# Changing a minibinder against a plant peptidylprolyl isomerase

The target was a peptidylprolyl isomerase from Pentapetalae.

Target sequence: MNSLTERDVEKVEEVVLPNGIRYYELRVGGGATPRPGDLVVINVKGSVKGKNGDDQVFVDTFGKRALALVMGSRPYSKGICEGIESVLRNMKAGGKRRVIIPPSLGFGEEGADLGEGLQIPPMATLEYVIEVDRVSIAPA

Starting binder sequence: ESAFERLMRLIERQFGPDPAVMRFAYRYVRAYARLRESADDPAPRPRLAERQREMFEFFGLTPEELEEMVEAARAQ

A model of the two together, with the target as the first chain:
Amino acid sequence: MNSLTERDVEKVEEVVLPNGIRYYELRVGGGATPRPGDLVVINVKGSVKGKNGDDQVFVDTFGKRALALVMGSRPYSKGICEGIESVLRNMKAGGKRRVIIPPSLGFGEEGADLGEGLQIPPMATLEYVIEVDRVSIAPA
Amino acid sequence: ESAFERLMRLIERQFGPDPAVMRFAYRYVRAYARLRESADDPAPRPRLAERQREMFEFFGLTPEELEEMVEAARAQ
């Protein structure tokens, strides 16, 4: 896991992106940045506020099987959204961020039924922790 | 069962059944096979070693396993 080019961020401040995503840089990666068509292996934990104010975790790959995805491909894996792909375009392999995804880049007005009693309400703001493990550049 | 089907099951076990990931993995195997065939020329090709490394790092396939799969496919 440790990379000689990675570093933890000592002072973490919120970055607000023009598309409404907010993020906190937890570790700066030293590897490649994903591009459309690349395969990306990530760990992700996603949560949303429940009715009682508690966080409801709806996806968590940390300590389990990492998630592989191809940038630009649809449909998204369960619990993944457009906001995740947007954030990944500006991360490097080895990096880690906590991100806040507005509904327009999440599951929107429809919300989502993820099964097993996991439901994302309409207009939900989502919180994720994303760690990029590997980026594989698409072969020619 | 073909060598290709076995490879696809190994990748699915590691990364799940996402069709785009499976197609991406298949492209790597095809690229490797094409480079392997051209490596009968006198000099080793630098891209062959890069492909082997990527297959190991992303899919957990050793060079020996990858060669075994290529050879098994040729025997069919």

All structures and outcomes here came from computation, so the labels reflect predictions and not measured affinities.

1. The first variant combined p.Phe15Val in the binder's first helix with p.Phe58Val in its third. Phe15 had rested on the target's Val41 and Ala68, while Phe58 had covered Leu39, Val41 and the stretch from Arg134 to Ser136. The pair was predicted to be advantageous and became the current lead. Val15 made no lasting contact, and Val58 kept only Val41 and Arg134. However, the binder's Glu54 and Glu57 now reached the target's Arg134, and Glu54 hydrogen-bonded to Ser136, while the binder's Tyr28 drew away from Pro139. Less bulk may have let the third helix settle closer, though neither change was tested alone.

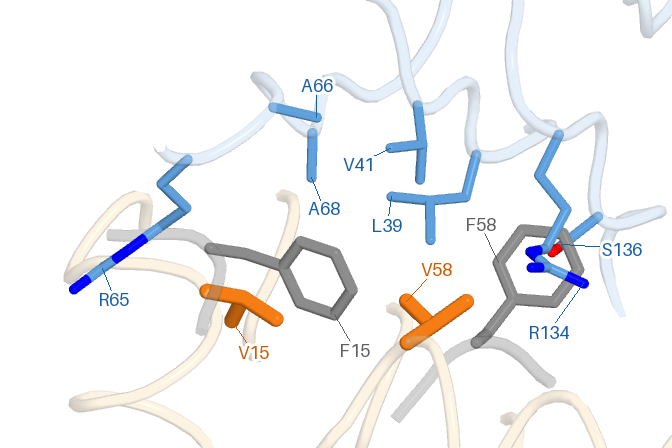
The changes p.Phe15Val and p.Phe58Val near target Val41, Ala68 and Arg134, with old side chains in gray, new ones in orange and target residues in blue. In every panel, a dashed line is a polar contact in that particular model; the description keeps to bonds found in a majority of the models.

2. Next came p.Phe24Trp in the second helix, where the binder's phenylalanine lay against target Asp38, Leu39 and the run from Ser136 to Pro139. The prediction was damaging, so the current lead stayed. Trp24 hydrogen-bonded to the backbone of Gly37 and touched Val70, but gave up Asp38, Ile137 and Ala138. The larger ring probably fitted this surface less closely, and the new bond did not appear to compensate.

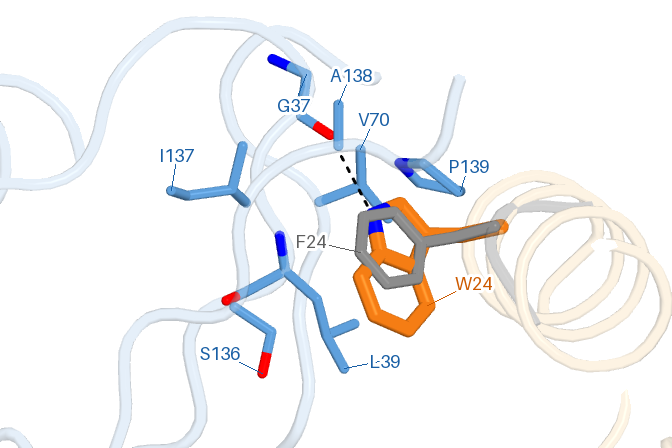
The change p.Phe24Trp among target Gly37, Leu39, Val70 and Ser136 to Pro139.

3. This variant carried p.Ala20Pro and p.Tyr28Lys, both in the second helix. Ala20 had touched the target's Val70, and Tyr28 only grazed Ser136, Ile137 and Pro139. Predicted to be advantageous, the two changes entered the current lead. Pro20 met both Val70 and Ser73, and Lys28 lay against Pro139 while hydrogen-bonding to the Ile137 backbone. The binder's Phe24 also gained Val70, although Glu54 slipped off Arg134. Proline often suits the beginning of a helix, and a flexible lysine can reach an exposed backbone carbonyl, so either could have helped.

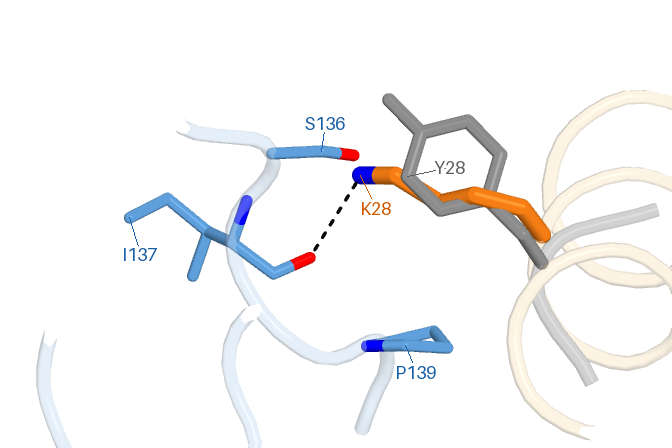
The change p.Tyr28Lys beside target Ser136, Ile137 and Pro139.

4. Here p.Phe24Trp was paired with p.Leu66Val in the fourth helix. Phe24 now spanned target Asp38, Leu39, Val70 and Ser136 to Pro139, whereas the binder's Leu66 had no regular partner on the target. This combination was predicted to be severely damaging and was dropped. Trp24 again bonded to Gly37 at the expense of Asp38, Ile137 and Ala138, and Val66 stayed off the interface. Also lost were binder Arg27's hydrogen bond to Pro139, Glu57's salt bridge to Arg134 and a contact Val15 had made with Ala68. Valine is a poorer helix former than leucine, which might have added to the cost.

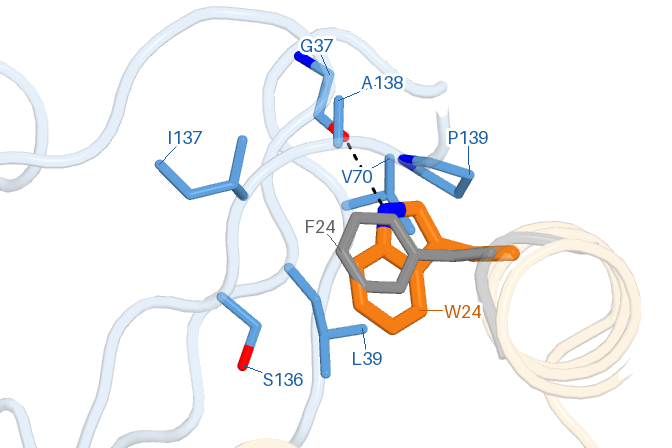
The change p.Phe24Trp with target Gly37, Leu39, Val70 and Ile137 to Pro139.

5. The same lead then received p.Phe24Trp alone, replacing the ring that lay between target Leu39, Val70 and the Pro139 loop. It was predicted to be damaging and was not kept. Trp24 bonded to Gly37 and retained Ala138, but lost Asp38 and Ile137. Binder Val15 left Ala68 and Glu57 lost its salt bridge to Arg134, suggesting that extra bulk here shifted the neighboring helices too.

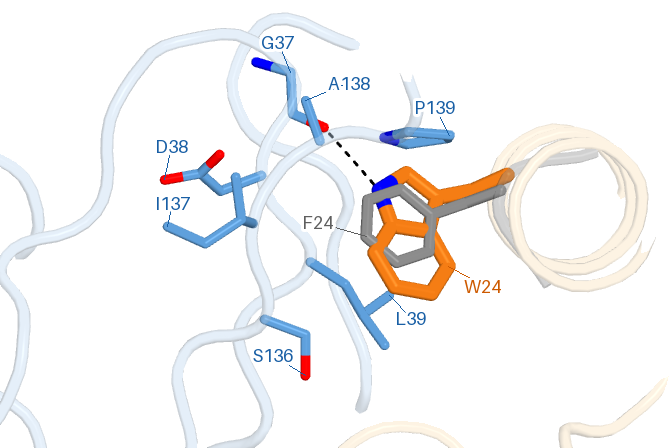
The change p.Phe24Trp next to target Gly37, Asp38, Leu39 and Pro139.

6. The change p.Tyr26Arg replaced a second-helix residue that had no persistent contact with the target. It was predicted to be advantageous, and the variant took over as the current lead. Arg26 made no lasting contact either. Elsewhere, binder Phe59 picked up target Leu39 and Val15 lost Ala68. The contacts did not explain the gain, although arginine's preference for helices and solvent may have played a part.

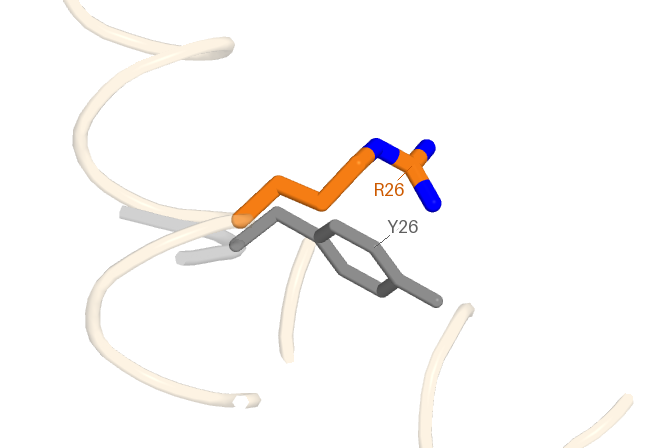
The change p.Tyr26Arg, with no target residue near enough to be drawn.

7. This time p.Phe24Trp came with p.Leu61Ile, in a binder loop. Phe24 held its broad patch around target Leu39 and Pro139, and Leu61 had no stable target contact. A damaging prediction left the current lead in place. Ile61 remained off the target, while Trp24 traded Asp38 and Ile137 for the Gly37 bond. The binder's Lys28 also lost a hydrogen bond to Ser136 that was present in the lead. The pattern resembled that of tryptophan alone, so the loop change may have mattered little.

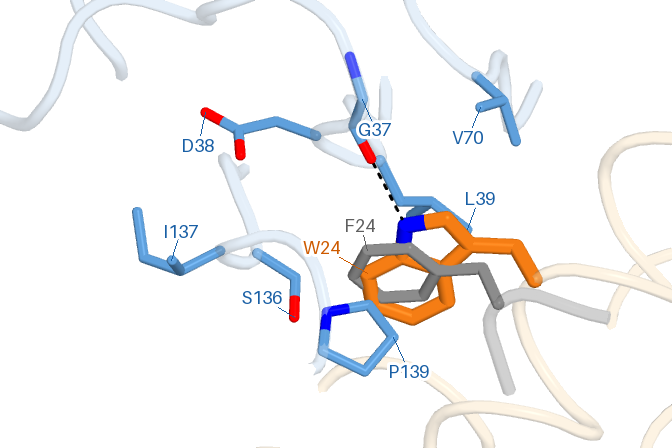
The change p.Phe24Trp near target Gly37, Asp38, Val70 and Ile137.

8. With Arg26 in place, p.Phe24Trp was tried by itself, removing the phenylalanine from target Asp38, Leu39, Val70 and Ser136 to Pro139. The variant was set aside as it was predicted to be damaging. Trp24 made the familiar Gly37 bond, but binder Pro20 lost Val70, Lys28 lost its Ser136 bond and Phe59 lost Leu39. The larger ring seemed to unsettle contacts on several sides.

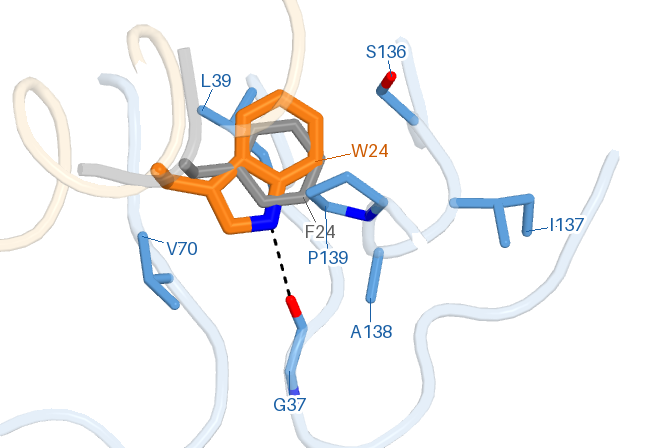
The change p.Phe24Trp against target Leu39, Val70, Ser136 and Pro139.

9. Two changes sat one helical turn apart in this variant, p.Pro20Trp and p.Phe24Trp. Pro20 had rested on target Val70 and Ser73, adjoining the patch under Phe24. Together they were predicted to be strongly damaging, and neither was kept. Trp20 stayed on Ser73 and bonded to the Arg74 backbone but left Val70, while Trp24 bonded to Gly37. Binder Lys28, Val58 and Phe59 lost their links to Ser136, Arg134 and Leu39, respectively. Two large rings probably crowded this face of the helix.

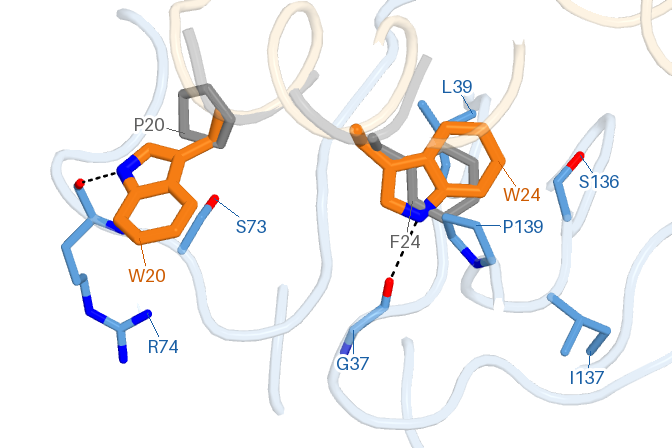
The changes p.Pro20Trp and p.Phe24Trp with target Gly37, Leu39, Ser73 and Arg74.

10. The next variant joined p.Phe24Trp to p.Glu54Ala. Phe24 covered its usual patch, and Glu54, in the third helix, hydrogen-bonded to the target's Ser136. The predicted effect was severely damaging, and the current lead was retained. Trp24 sat much as before, Ala54 made no lasting contact, and binder Lys28 and Phe59 again lost Ser136 and Leu39. With neither Glu54 nor Lys28 bonding to Ser136, the fall was steeper than for tryptophan alone, suggesting that the glutamate was useful.

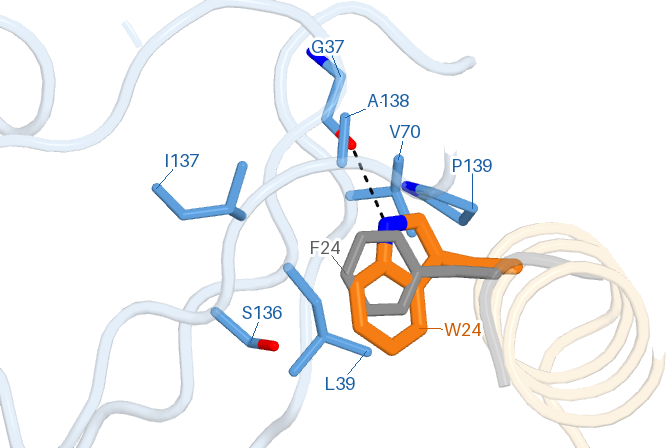
The change p.Phe24Trp beside target Gly37, Leu39 and Ser136 to Pro139.

11. The changes p.Phe24Val and p.Ala31Met both fell in the second helix. Phe24 reached from target Asp38 to Pro139, a residue that Ala31 only brushed. This pair was predicted to be highly damaging and went no further. Met31 did settle against Pro139, but Val24 held only Leu39, Val70 and Pro139. Valine was probably too short to fill the space the ring had occupied, though the methionine's share could not be separated.

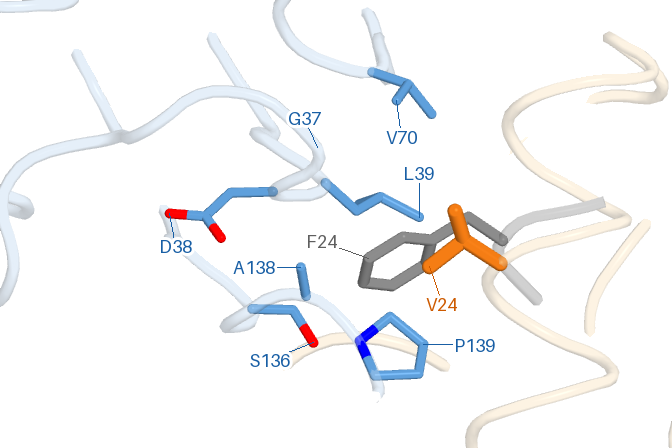
The change p.Phe24Val among target Asp38, Leu39, Val70 and Pro139.

12. In the third helix, p.Glu57Asp shortened a side chain that lay against the target's Arg134 and formed a salt bridge with it. The change was predicted to be tolerated, with no clear gain, so the current lead kept Glu57. Asp57 preserved both interactions. Arginine's long, flexible side chain could presumably meet either acid.

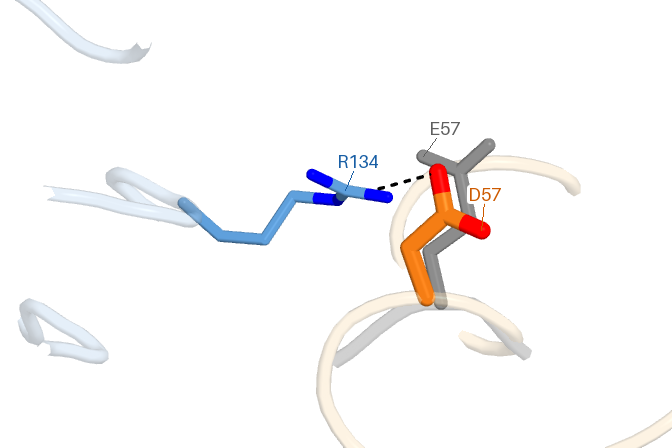
The change p.Glu57Asp facing target Arg134.

13. This variant combined p.Phe24Ala with p.Arg27Phe. Alongside the broad contact made by Phe24, binder Arg27 had leaned on target Pro139 and hydrogen-bonded to its backbone. The result was predicted to be severely damaging, and the variant was discarded. No reliable bound arrangement emerged, so new contacts could not be assigned. Losing both a large nonpolar surface and a hydrogen-bond donor may have left the second helix without an anchor.

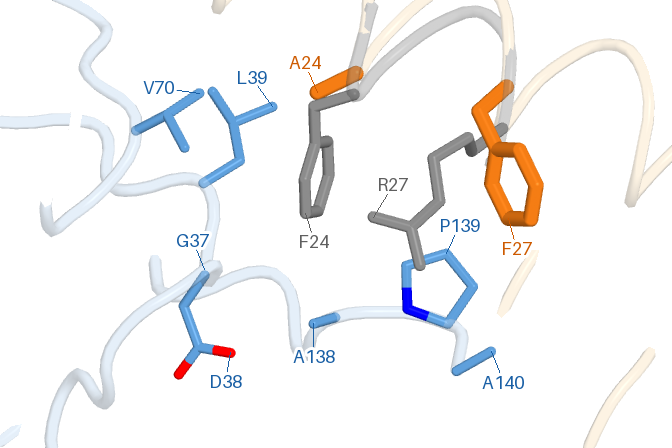
The changes p.Phe24Ala and p.Arg27Phe near target Leu39, Val70, Pro139 and Ala140.

14. In the loop before the second helix, p.Asp18Asn altered a residue with no consistent target contact. It was predicted to be tolerated, about level with the current lead, and was not carried forward. Asn18 hydrogen-bonded to the backbone of target Pro75, binder Pro20 gained Arg74 and Pro75, and Gln14 made a backbone bond to Arg65. These additions at the rim may have been too exposed to contribute much.

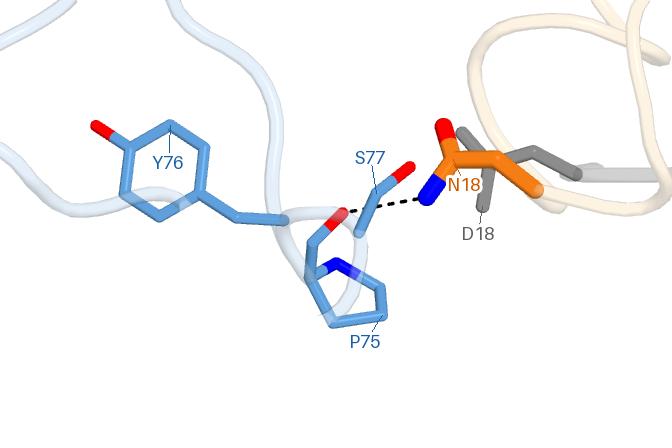
The change p.Asp18Asn beside target Pro75, Tyr76 and Ser77.

15. The changes p.Glu54Arg and p.Glu57Phe replaced two acids in the third helix. Glu54 had bonded to target Ser136, and Glu57 had formed the salt bridge to Arg134. With the pair predicted to be damaging, the current lead stood. Arg54 found no steady partner, while Phe57 lay against Arg134 and made a backbone hydrogen bond to it. Binder Val58 swapped its packing on Arg134 for a backbone bond, and Phe59 lost Leu39. Removing negative charge and adding a positive one near the target's arginine probably outweighed the new bonds.

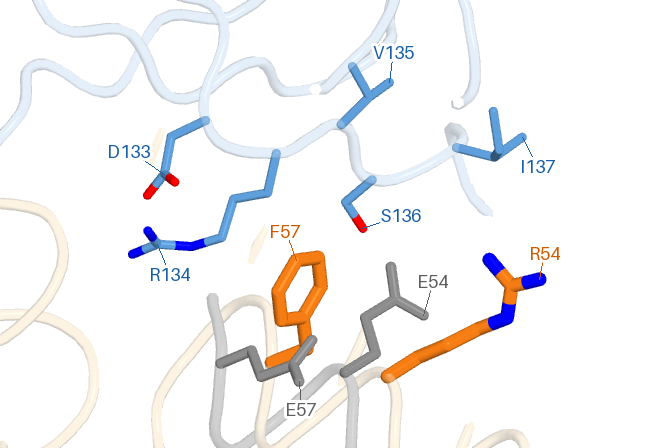
The changes p.Glu54Arg and p.Glu57Phe along target Asp133 to Ile137.

16. The change p.Val15Leu lengthened a first-helix side chain that only skimmed the target's Ala68. It was predicted to be advantageous and became the current lead. Leu15 rested properly on Ala68, although binder Phe59 lost Leu39. Leucine probably supplied the reach that valine lacked, with less bulk than the original phenylalanine.

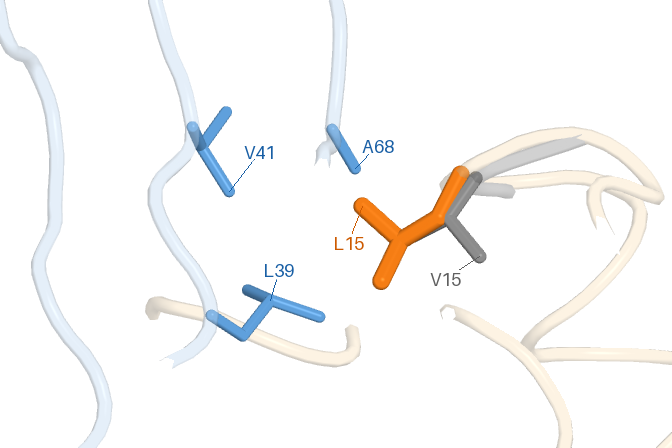
The change p.Val15Leu near target Leu39, Val41 and Ala68.

That variant was the best overall, with a confidently modelled interface and a large predicted advantage over the start. It carried p.Phe15Leu, p.Ala20Pro, p.Tyr26Arg, p.Tyr28Lys and p.Phe58Val.

Final binder sequence: ESAFERLMRLIERQLGPDPPVMRFARRKVRAYARLRESADDPAPRPRLAERQREMFEVFGLTPEELEEMVEAARAQ

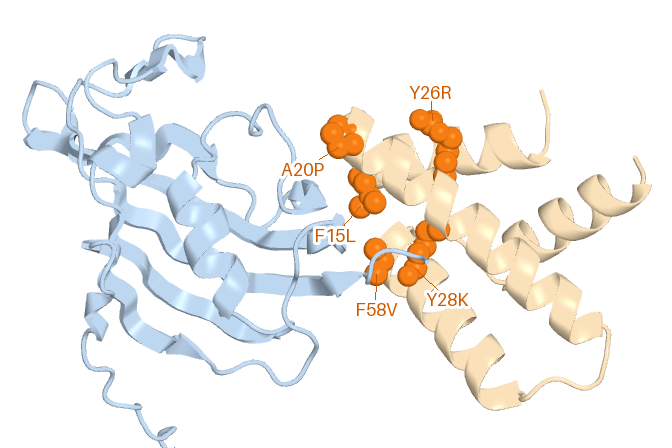
The whole final complex, with the target in pale blue, the binder in pale orange and side chains that differ from the start as orange spheres.

For this target, the predictions favored phenylalanine at binder position 24, spread across Asp38, Leu39, Val70 and Ser136 to Pro139. Tryptophan fared worse every time despite its extra hydrogen bond, and valine and alanine fared much worse, each alongside a second change. Around that ring, the favored design placed modest nonpolar side chains: Leu15 on Ala68, Pro20 on Val70 and Ser73, the untested Val21 on Leu39, Ala68 and Leu69, and Val58 on Arg134 and Ser136.

At the polar edge, the predictions favored long hydrogen-bond donors at binder positions 27 and 28, facing the backbone of Pro139 and Ile137. They also favored glutamate at 54 for Ser136 and either acid at 57 for Arg134, though much of this evidence came from paired changes. Away from the interface, arginine was preferred to tyrosine at 26. The computed outcomes argued against resizing Phe24, crowding position 20 with another large ring, or stripping the acids from the third helix.